# Shaping a minibinder against a HAD domain protein

Our target was a HAD domain-containing protein from Betaproteobacteria, possibly a single domain of a larger chain. Its site combined a strand, neighbouring loops and a helical patch bearing aromatic and charged side chains.

Target sequence: MTTLFSDFDGVLHPADAATFDCTGRLVADPRLFAWLPVLADILVPYPAVRIVVSSDWRRWLDDDNLRRVLGPLAPRFAGVVQTWGASRVDEILTEARRRKLTTWLAVDDHPTVVAASRRDARFIACEPDTGLSALPVQVRLRATLADLVNRS

Starting minibinder, 78 residues: MLEFKKVIFENGEFVFIFIERNPDGSFVNEHRYILLVEPISSKDLSRIIDILSAGDFYIDEDNNLVSEKDGLIIKLKQ

The two are predicted to dock like this:
């Protein structure tokens, strides 16, 4: 079983796409989740891959609303990172340990993930403005998934 | 005294929930607020939640949520 820890901002849409108005409503923006189909396409060969949400969106959306924003990926939803910590990497590592995961990867634009990606292939770094739309990121994600699924 | 509980998404809005307690810790009331801010990012919302969770805030006489440590002043609406 392979688990993908997925961020939203700077991964599934540009980091500045999600803004909230003065009444707390999400401002309509055509860029919101524009790269969700990219992730869906990458995952087509891997029907057993589950998604755990590592995004800050887990702070204000419950599980039902998280499934709704995941759209076609909703059946893969396997919960959220339950740990809050000093860094995104620490939150992901602690959650992987808590779930007793042997096979996992993370896609994220957070600076700690960017730093970790240089030392650990399980961490896939995105640029905040291009996220999963960037071909090098897609290539790395596909390669890492192929490697991990063959081992698991 | 007023303690931040959580934020929920309800009827298309983010509602901030606070619990009012007596000095001895007993429950008094639940307060539901919408924070009146200029349009903010997901990152700004996460920062506000961090400030509220740490308890470093108070409500002033003009019904503003204030965190002096973090330089935050936000108007409240119920």
């Amino acid at each position: 079983m392979t688990t993908l820890f997925s961020d939203f901002d700077g991964v599934l849409h540009p980091a500045d796409a999600a803004t909230f108005d003065c009444t707390g409503r999400l401002v309509a923006d055509p860029r919101l989740f524009a790269w969700l189909p990219v992730l869906a396409d990458i995952l087509v060969p891997y029907p057993a891959v589950r998604i755990v949400v590592s995004s800050d969106w887990r702070r204000w959306l419950d599980d039902d609303n998280l499934r709704r924003v995941l759209g076609p990926l909703a059946p893969r939803f396997a919960g959220v990172v339950q740990t809050w910590g000093a860094s995104r990497v620490d939150e992901i590592l602690t959650e992987a340990r808590r779930r007793k995961l042997t096979t996992w990867l993370a896609v994220d634009d957070h600076p700690t993930v960017v730093a970790a990606s240089r030392r650990d292939a399980r961490f896939i770094a995105c640029e905040p403005d291009t996220g999963l739309s960037a071909l090098p990121v897609q290539v790395r994600l596909r390669a890492t998934l192929a490697d991990l699924v063959n081992r698991s | 005294m007023l303690e931040f509980k959580k934020v929920i998404f309800e009827n298309g809005e983010f509602v901030f929930i606070f619990i009012e307690r007596n000095p001895d810790g007993s429950f008094v009331n639940e307060h539901r607020y919408i924070l009146l801010v200029e349009p903010i990012s997901s990152k700004d919302l996460s920062r506000i939640i961090d400030i509220l969770s740490a308890g470093d805030f108070y409500i002033d006489e003009d019904n503003n949520l204030v965190s002096e440590k973090d330089g935050l002043i936000i108007k409240l609406k119920q």

Every structure and binding change here was computed, not measured.

At the start, binder I40 and S42 made backbone hydrogen bonds with target F20 and A18. Binder V7, F14, L45 and I49 gathered around target W60, while binder D50 formed a salt bridge with target R59. Each variant was built from, and compared with, the best design so far, which we'll call the working design.

## F to Y at position 14, L to Q at position 45

Computed binding went down sharply. Binder F14, on strand 2, and L45, on the helix, had both rested against target F20 and W60. The variant had no reliable placement, so we can only infer that added polarity suited those aromatic rings poorly.

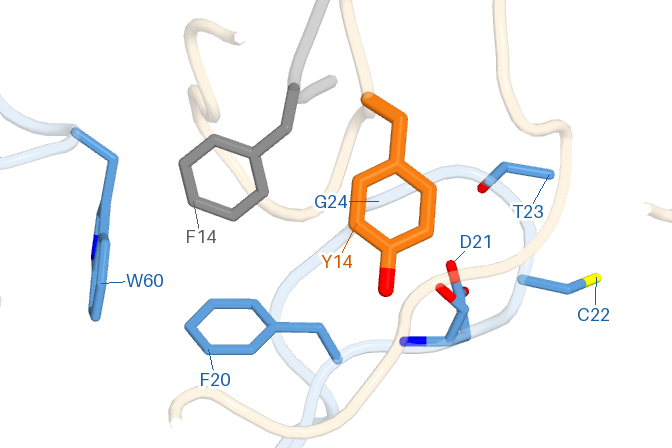
F to Y at position 14, overlaid on the earlier pose, with the old side chain gray, the new orange, and target residues including F20 and W60 blue. Throughout, dashed lines are the polar contacts of just the one model drawn; the text goes by what most predictions agree on, which may be fewer bonds.

## F to M at position 9, I to L at position 49

This pair ranked higher and became the working design. On strand 1, binder F9 had leaned on target L61; methionine only brushed target G24, W60 and L61. In the helix, leucine kept isoleucine's packing against target R59 and W60 and added a backbone hydrogen bond to R59. Its different branching may have fitted better, though either change could have helped.

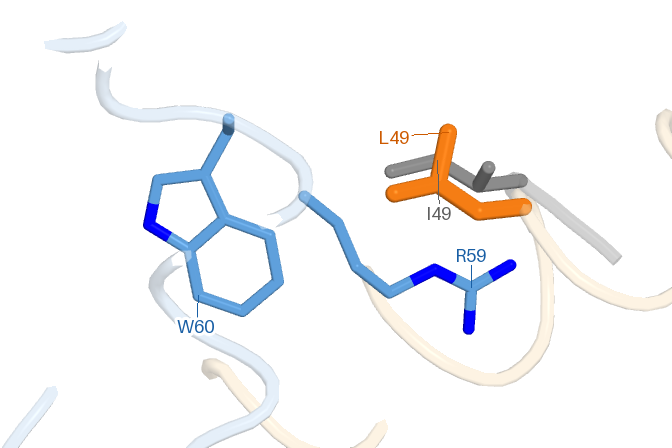
I to L at position 49, beside target R59 and W60.

## M to L at position 9, K to R at position 43

Computed binding held level, and neither change was kept. Leucine grazed the same target residues as methionine. In the helix, arginine formed a salt bridge with target D109 where lysine had lacked a steady partner. Notice that a new contact did not guarantee a gain.

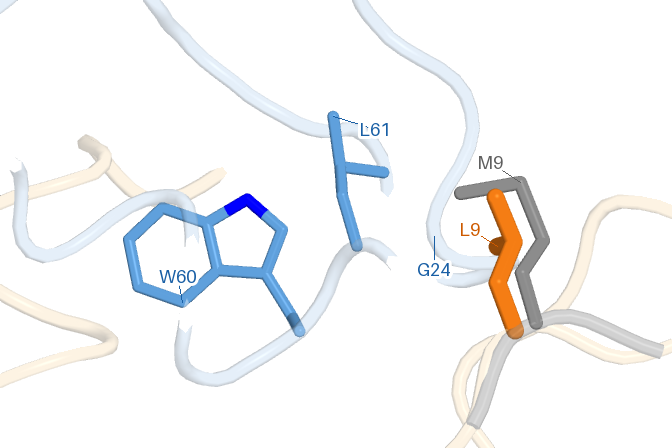
M to L at position 9, beside target G24, W60 and L61.

## F to L at position 14, V to T at 37, S to D at 41, L to K at 45

The variant underperformed badly in silico, with no convincing bound arrangement. Binder V37, in a loop, and S41, on strand 4, had only skimmed the target. The likelier trouble was shrinking binder F14 and putting a charge in place of L45, both against target F20 and W60.

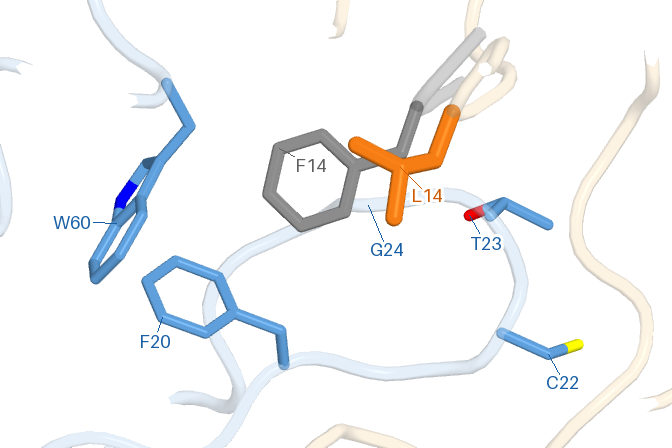
F to L at position 14, overlaid on the earlier pose near target F20, G24 and W60.

## M to L at position 9, N to G at position 29

The ranking hardly moved, so the working design stayed. Leucine again made only glancing contacts, now with target W60, L61 and N65. Binder position 29, on strand 3, had no lasting target contact before or after.

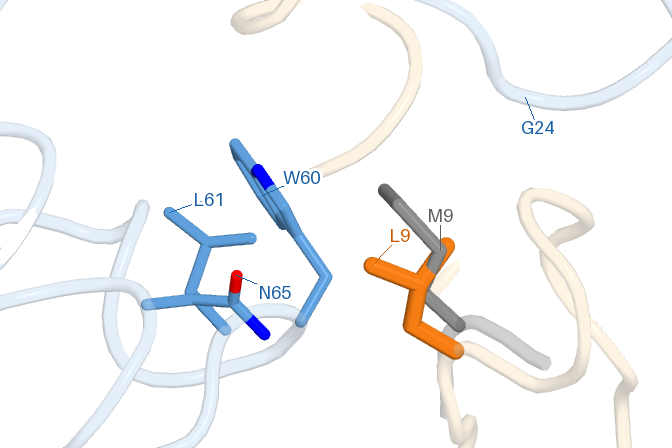
M to L at position 9, with target G24, W60, L61 and N65.

## E to L at position 13, I to L at position 40

This variant ranked about level and was set aside. Binder position 13, on strand 2, still lay against target T23 but lost their backbone hydrogen bond. Position 40, on strand 4, kept its bond to target F20, which needed only backbone atoms. Elsewhere, binder S42 lost its bond to target D9, and binder L45 its packing against F20, with no evident net cost.

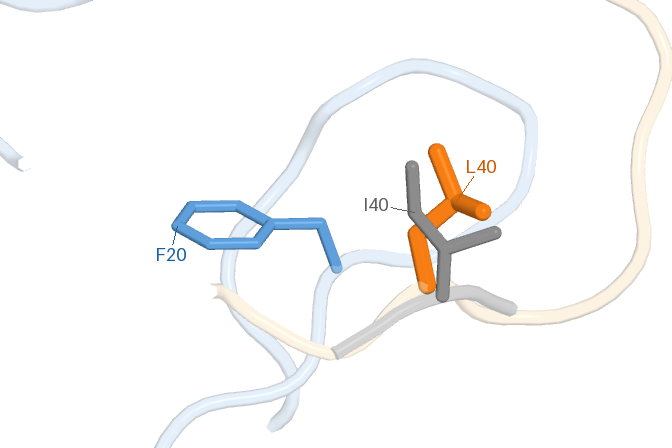
I to L at position 40, beside target F20.

## V to M at position 7, L to E at position 49

Here computed binding went down steeply, and the binder's placement became uncertain. Binder V7, on strand 1, and L49 had both contacted target W60. You might expect glutamate to welcome nearby target R59, but losing hydrophobic cover over the tryptophan plausibly mattered more. The longer methionine may also have interfered.

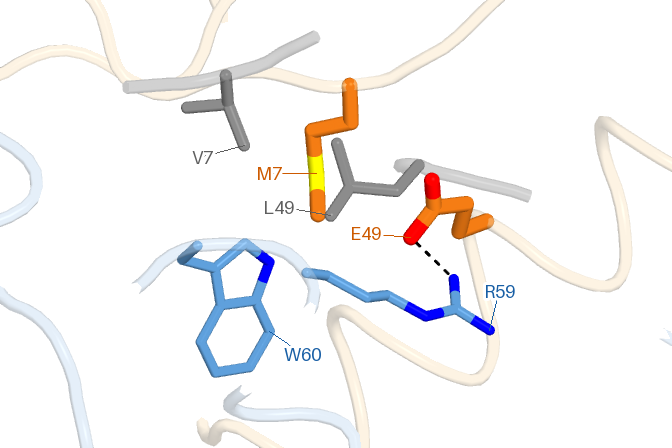
L to E at position 49 and V to M at position 7, near target R59 and W60.

## V to T at position 15, P to R at 39, K to R at 43, S to D at 53

These four strongly outperformed the working design in silico, and all were carried forward. Binder position 15, on strand 2, remained without a steady partner. On strand 4, R39 lay against target T19 and V27, replacing proline's contact with target D21. The helix gained two salt bridges: binder R43 with target D109, and binder D53 with target R59, which serine had scarcely reached.

Binder G12 and E38 also gained backbone hydrogen bonds to target G24 and C22. Binder V7 shifted from target W60 to R59, while binder F14 and L45 lost contact with target G24 and F20, respectively. Charge pairing and backbone bonding may have acted together; R43 had brought no gain in its earlier pairing.

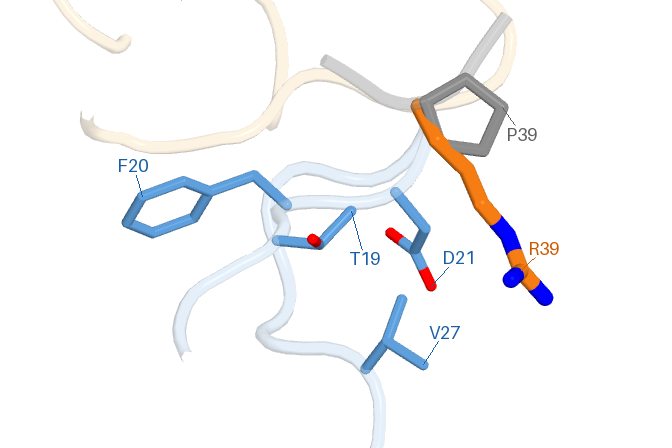
P to R at position 39, with target T19, F20, D21 and V27.

## R to L at position 39, S to D at 41, L to N at 45, L to Q at 49

The result ranked far lower and yielded no dependable complex. Binder L45 and L49 had both covered target W60, and polar amides were probably poor substitutes. Replacing binder R39, or adding charge near target A18 and T19, could have contributed.

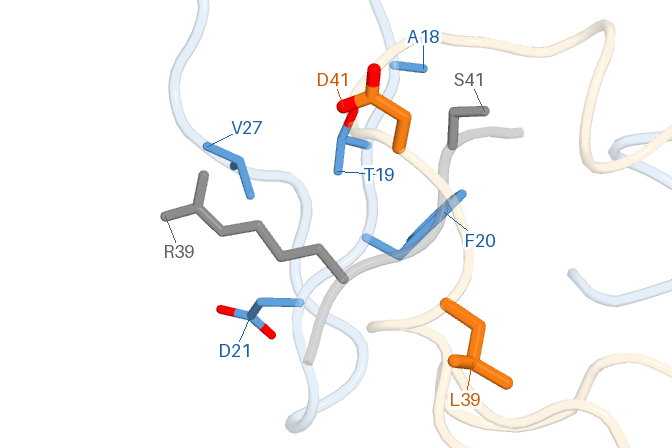
R to L at position 39 and S to D at position 41, overlaid on the earlier pose near target A18, T19 and V27.

## R to N at position 43, L to K at position 49

Computed binding went far down, leaving no trustworthy pose. Neutral asparagine could not reproduce the salt bridge to target D109. Lysine would have brought positive charge beside target R59, where leucine had offered a nonpolar surface.

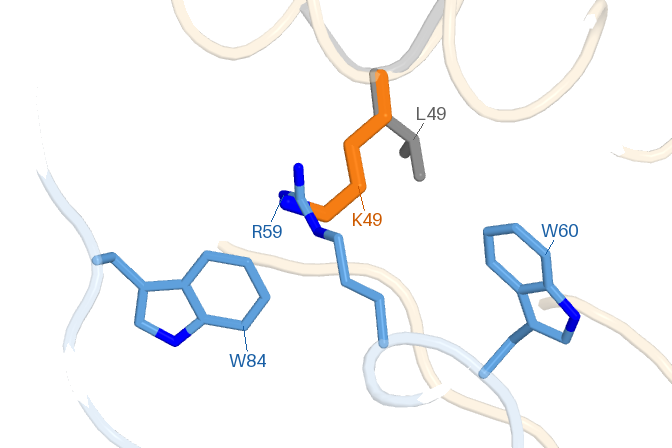
L to K at position 49, overlaid on the earlier pose near target R59, W60 and W84.

## M to L at position 9, E to R at position 13

In silico, this pair roughly matched the working design and was not adopted. Binder M9 had by now settled against target F20 and W60, whereas leucine made lighter contacts. Arginine just reached target C22, where glutamate had made no steady contact.

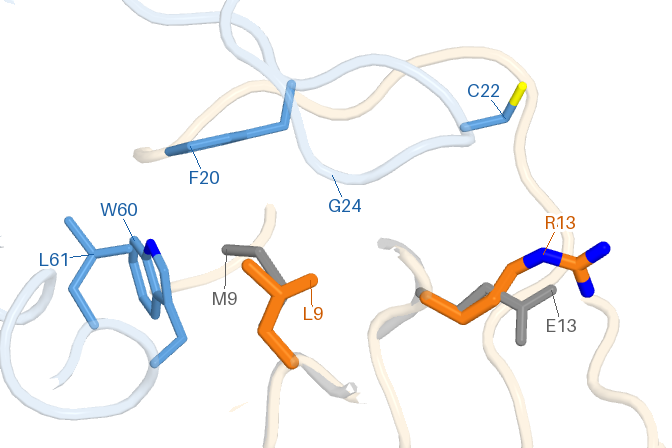
M to L at position 9 and E to R at position 13, near target F20, C22 and W60.

## G to Q at position 12, F to Y at 14, I to E at 40, L to V at 45

This combination ranked much lower and could not be placed reliably. Binder G12 and I40 had made backbone bonds to target G24 and F20, and glycine's flexibility may have helped its loop fit. The other changes altered two neighbours of target W60, so no single cause stood out.

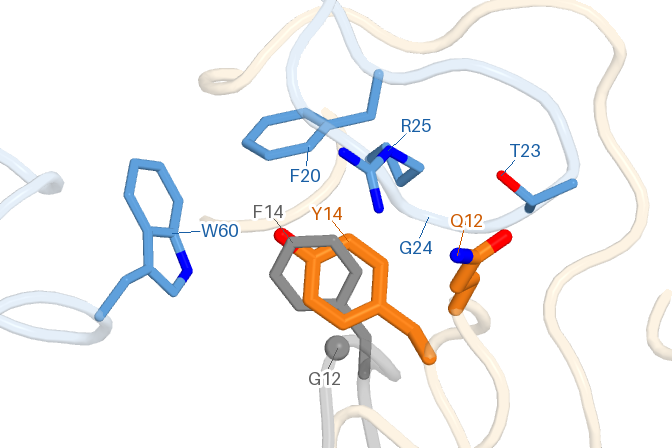
F to Y at position 14 and G to Q at position 12, near target F20, G24 and W60.

## V to L at position 7, S to R at 42, R to M at 43, L to V at 49

The variant underperformed severely in silico, and its binding mode was unresolved. Binder S42, in the helix, had nestled against target W57 and W60 while hydrogen bonding to target D9. Arginine was probably too large there. Methionine also removed the charge facing target D109, and the other changes reshaped side chains touching target R59.

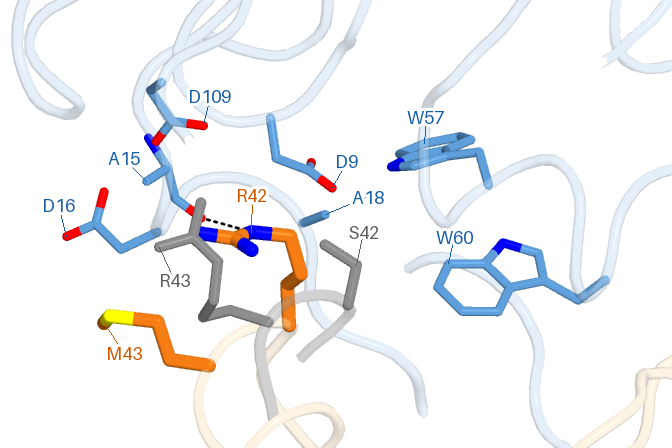
S to R at position 42 and R to M at position 43, near target D9, W57, W60 and D109.

## S to L at position 42, S to N at position 46

Computed binding again went down heavily, with no clear pose. These helix serines had hydrogen bonded to target D9 and D56, respectively. Both replacements were larger, and leucine's side chain could not hydrogen bond, suggesting that small hydroxyl groups suited this acidic stretch.

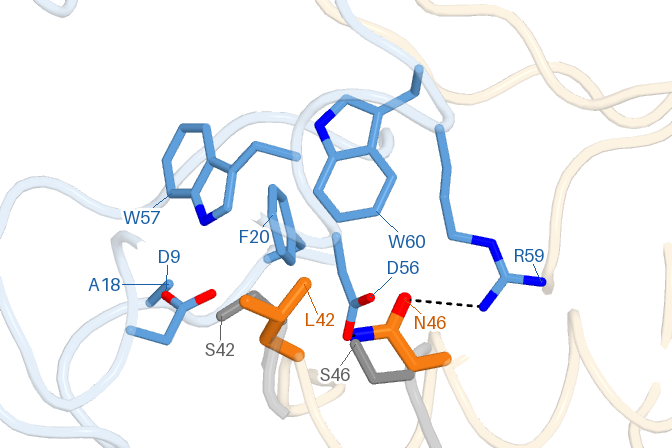
S to L at position 42 and S to N at position 46, near target D9, D56 and W60.

## E to R at position 13, D to S at position 50

Computed binding went up, and both changes entered the working design. Binder D50, in the helix, had by this stage sat close to the similarly negative target D56. Serine made no steady contact but plausibly relieved that repulsion. Binder R13 only grazed target C22 and had appeared earlier without a gain, making position 50 the likelier, though unproven, contributor. Binder D53 also gained packing against target G85.

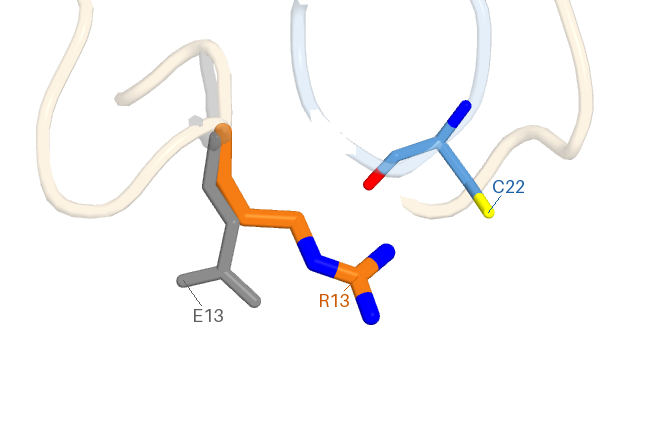
E to R at position 13, beside target C22.

## S to R at position 42, L to D at position 49

This pair ranked far lower, without a credible bound structure. Arginine presumably crowded serine's place beside target D9 and W57, while aspartate replaced hydrophobic contact with target W60 by a short, charged group.

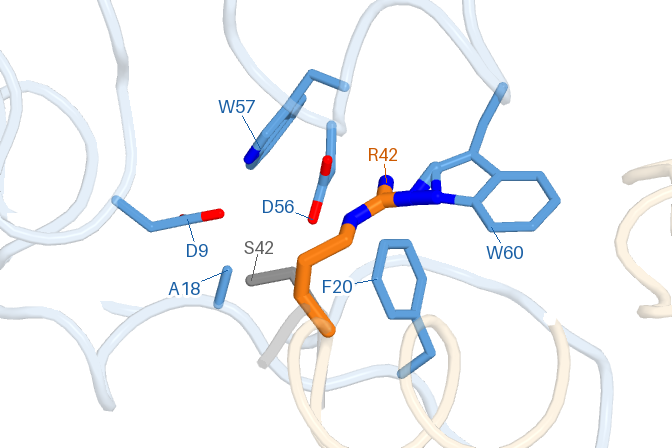
S to R at position 42, near target D9, A18, W57 and W60.

## R to K at position 13, E to D at 38, L to F at 45, L to Y at 49

In silico, the variant underperformed by a wide margin and found no secure placement. The first two changes preserved charge near target C22, to which binder E38, in a loop, had bonded through its backbone. The aromatic replacements seemed more suspect, perhaps too bulky for the leucines' spaces against target W60.

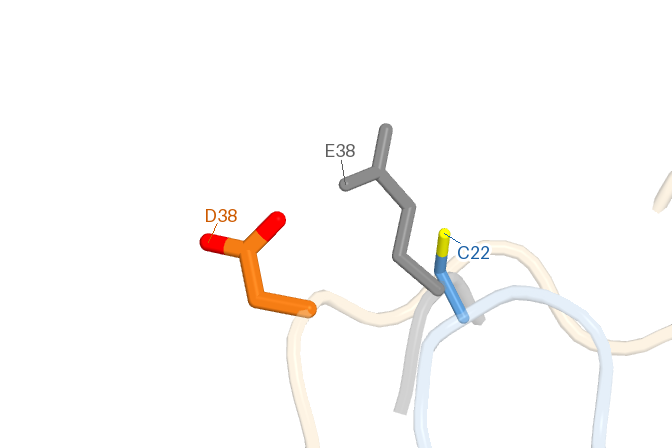
E to D at position 38, beside target C22.

## What the predictions favored

The best design was the variant that added R13 and S50 to the earlier M9, T15, R39, R43, L49 and D53. It ranked far higher than the start and had a confidently predicted interface.

Final sequence: MLEFKKVIMENGRFTFIFIERNPDGSFVNEHRYILLVERISSRDLSRILSILDAGDFYIDEDNNLVSEKDGLIIKLKQ

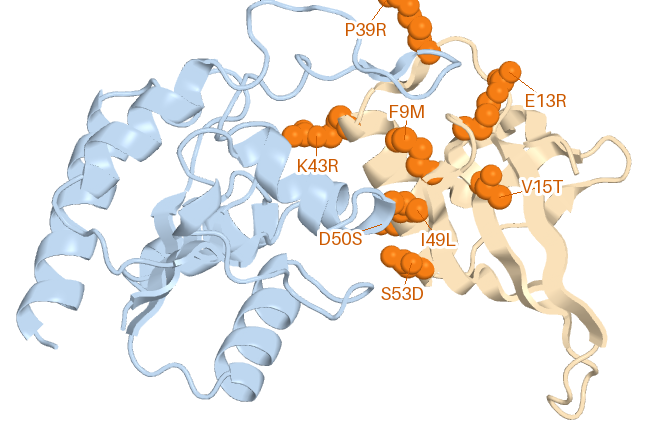
The final complex, with the target pale blue, the binder pale orange, and side chains differing from the start as orange spheres.

So what should we take away? The predictions favored hydrophobic cover over target W60 from binder F14, L45 and L49. Variants with polar, charged or bulkier replacements there all ranked far lower, although each carried several changes. Binder position 9 was more forgiving, accepting methionine or leucine.

Around that patch, the favored design used backbone hydrogen bonds from binder G12, E38, I40 and S42 to target G24, C22, F20 and A18. It kept small serines at binder positions 42 and 46, facing target D9 and D56; every variant enlarging them underperformed in silico.

Finally, the predictions favored complementary charges along the helix: binder R43 facing target D109, binder D53 facing target R59, and a neutral residue at binder position 50, avoiding a second negative charge beside target D56.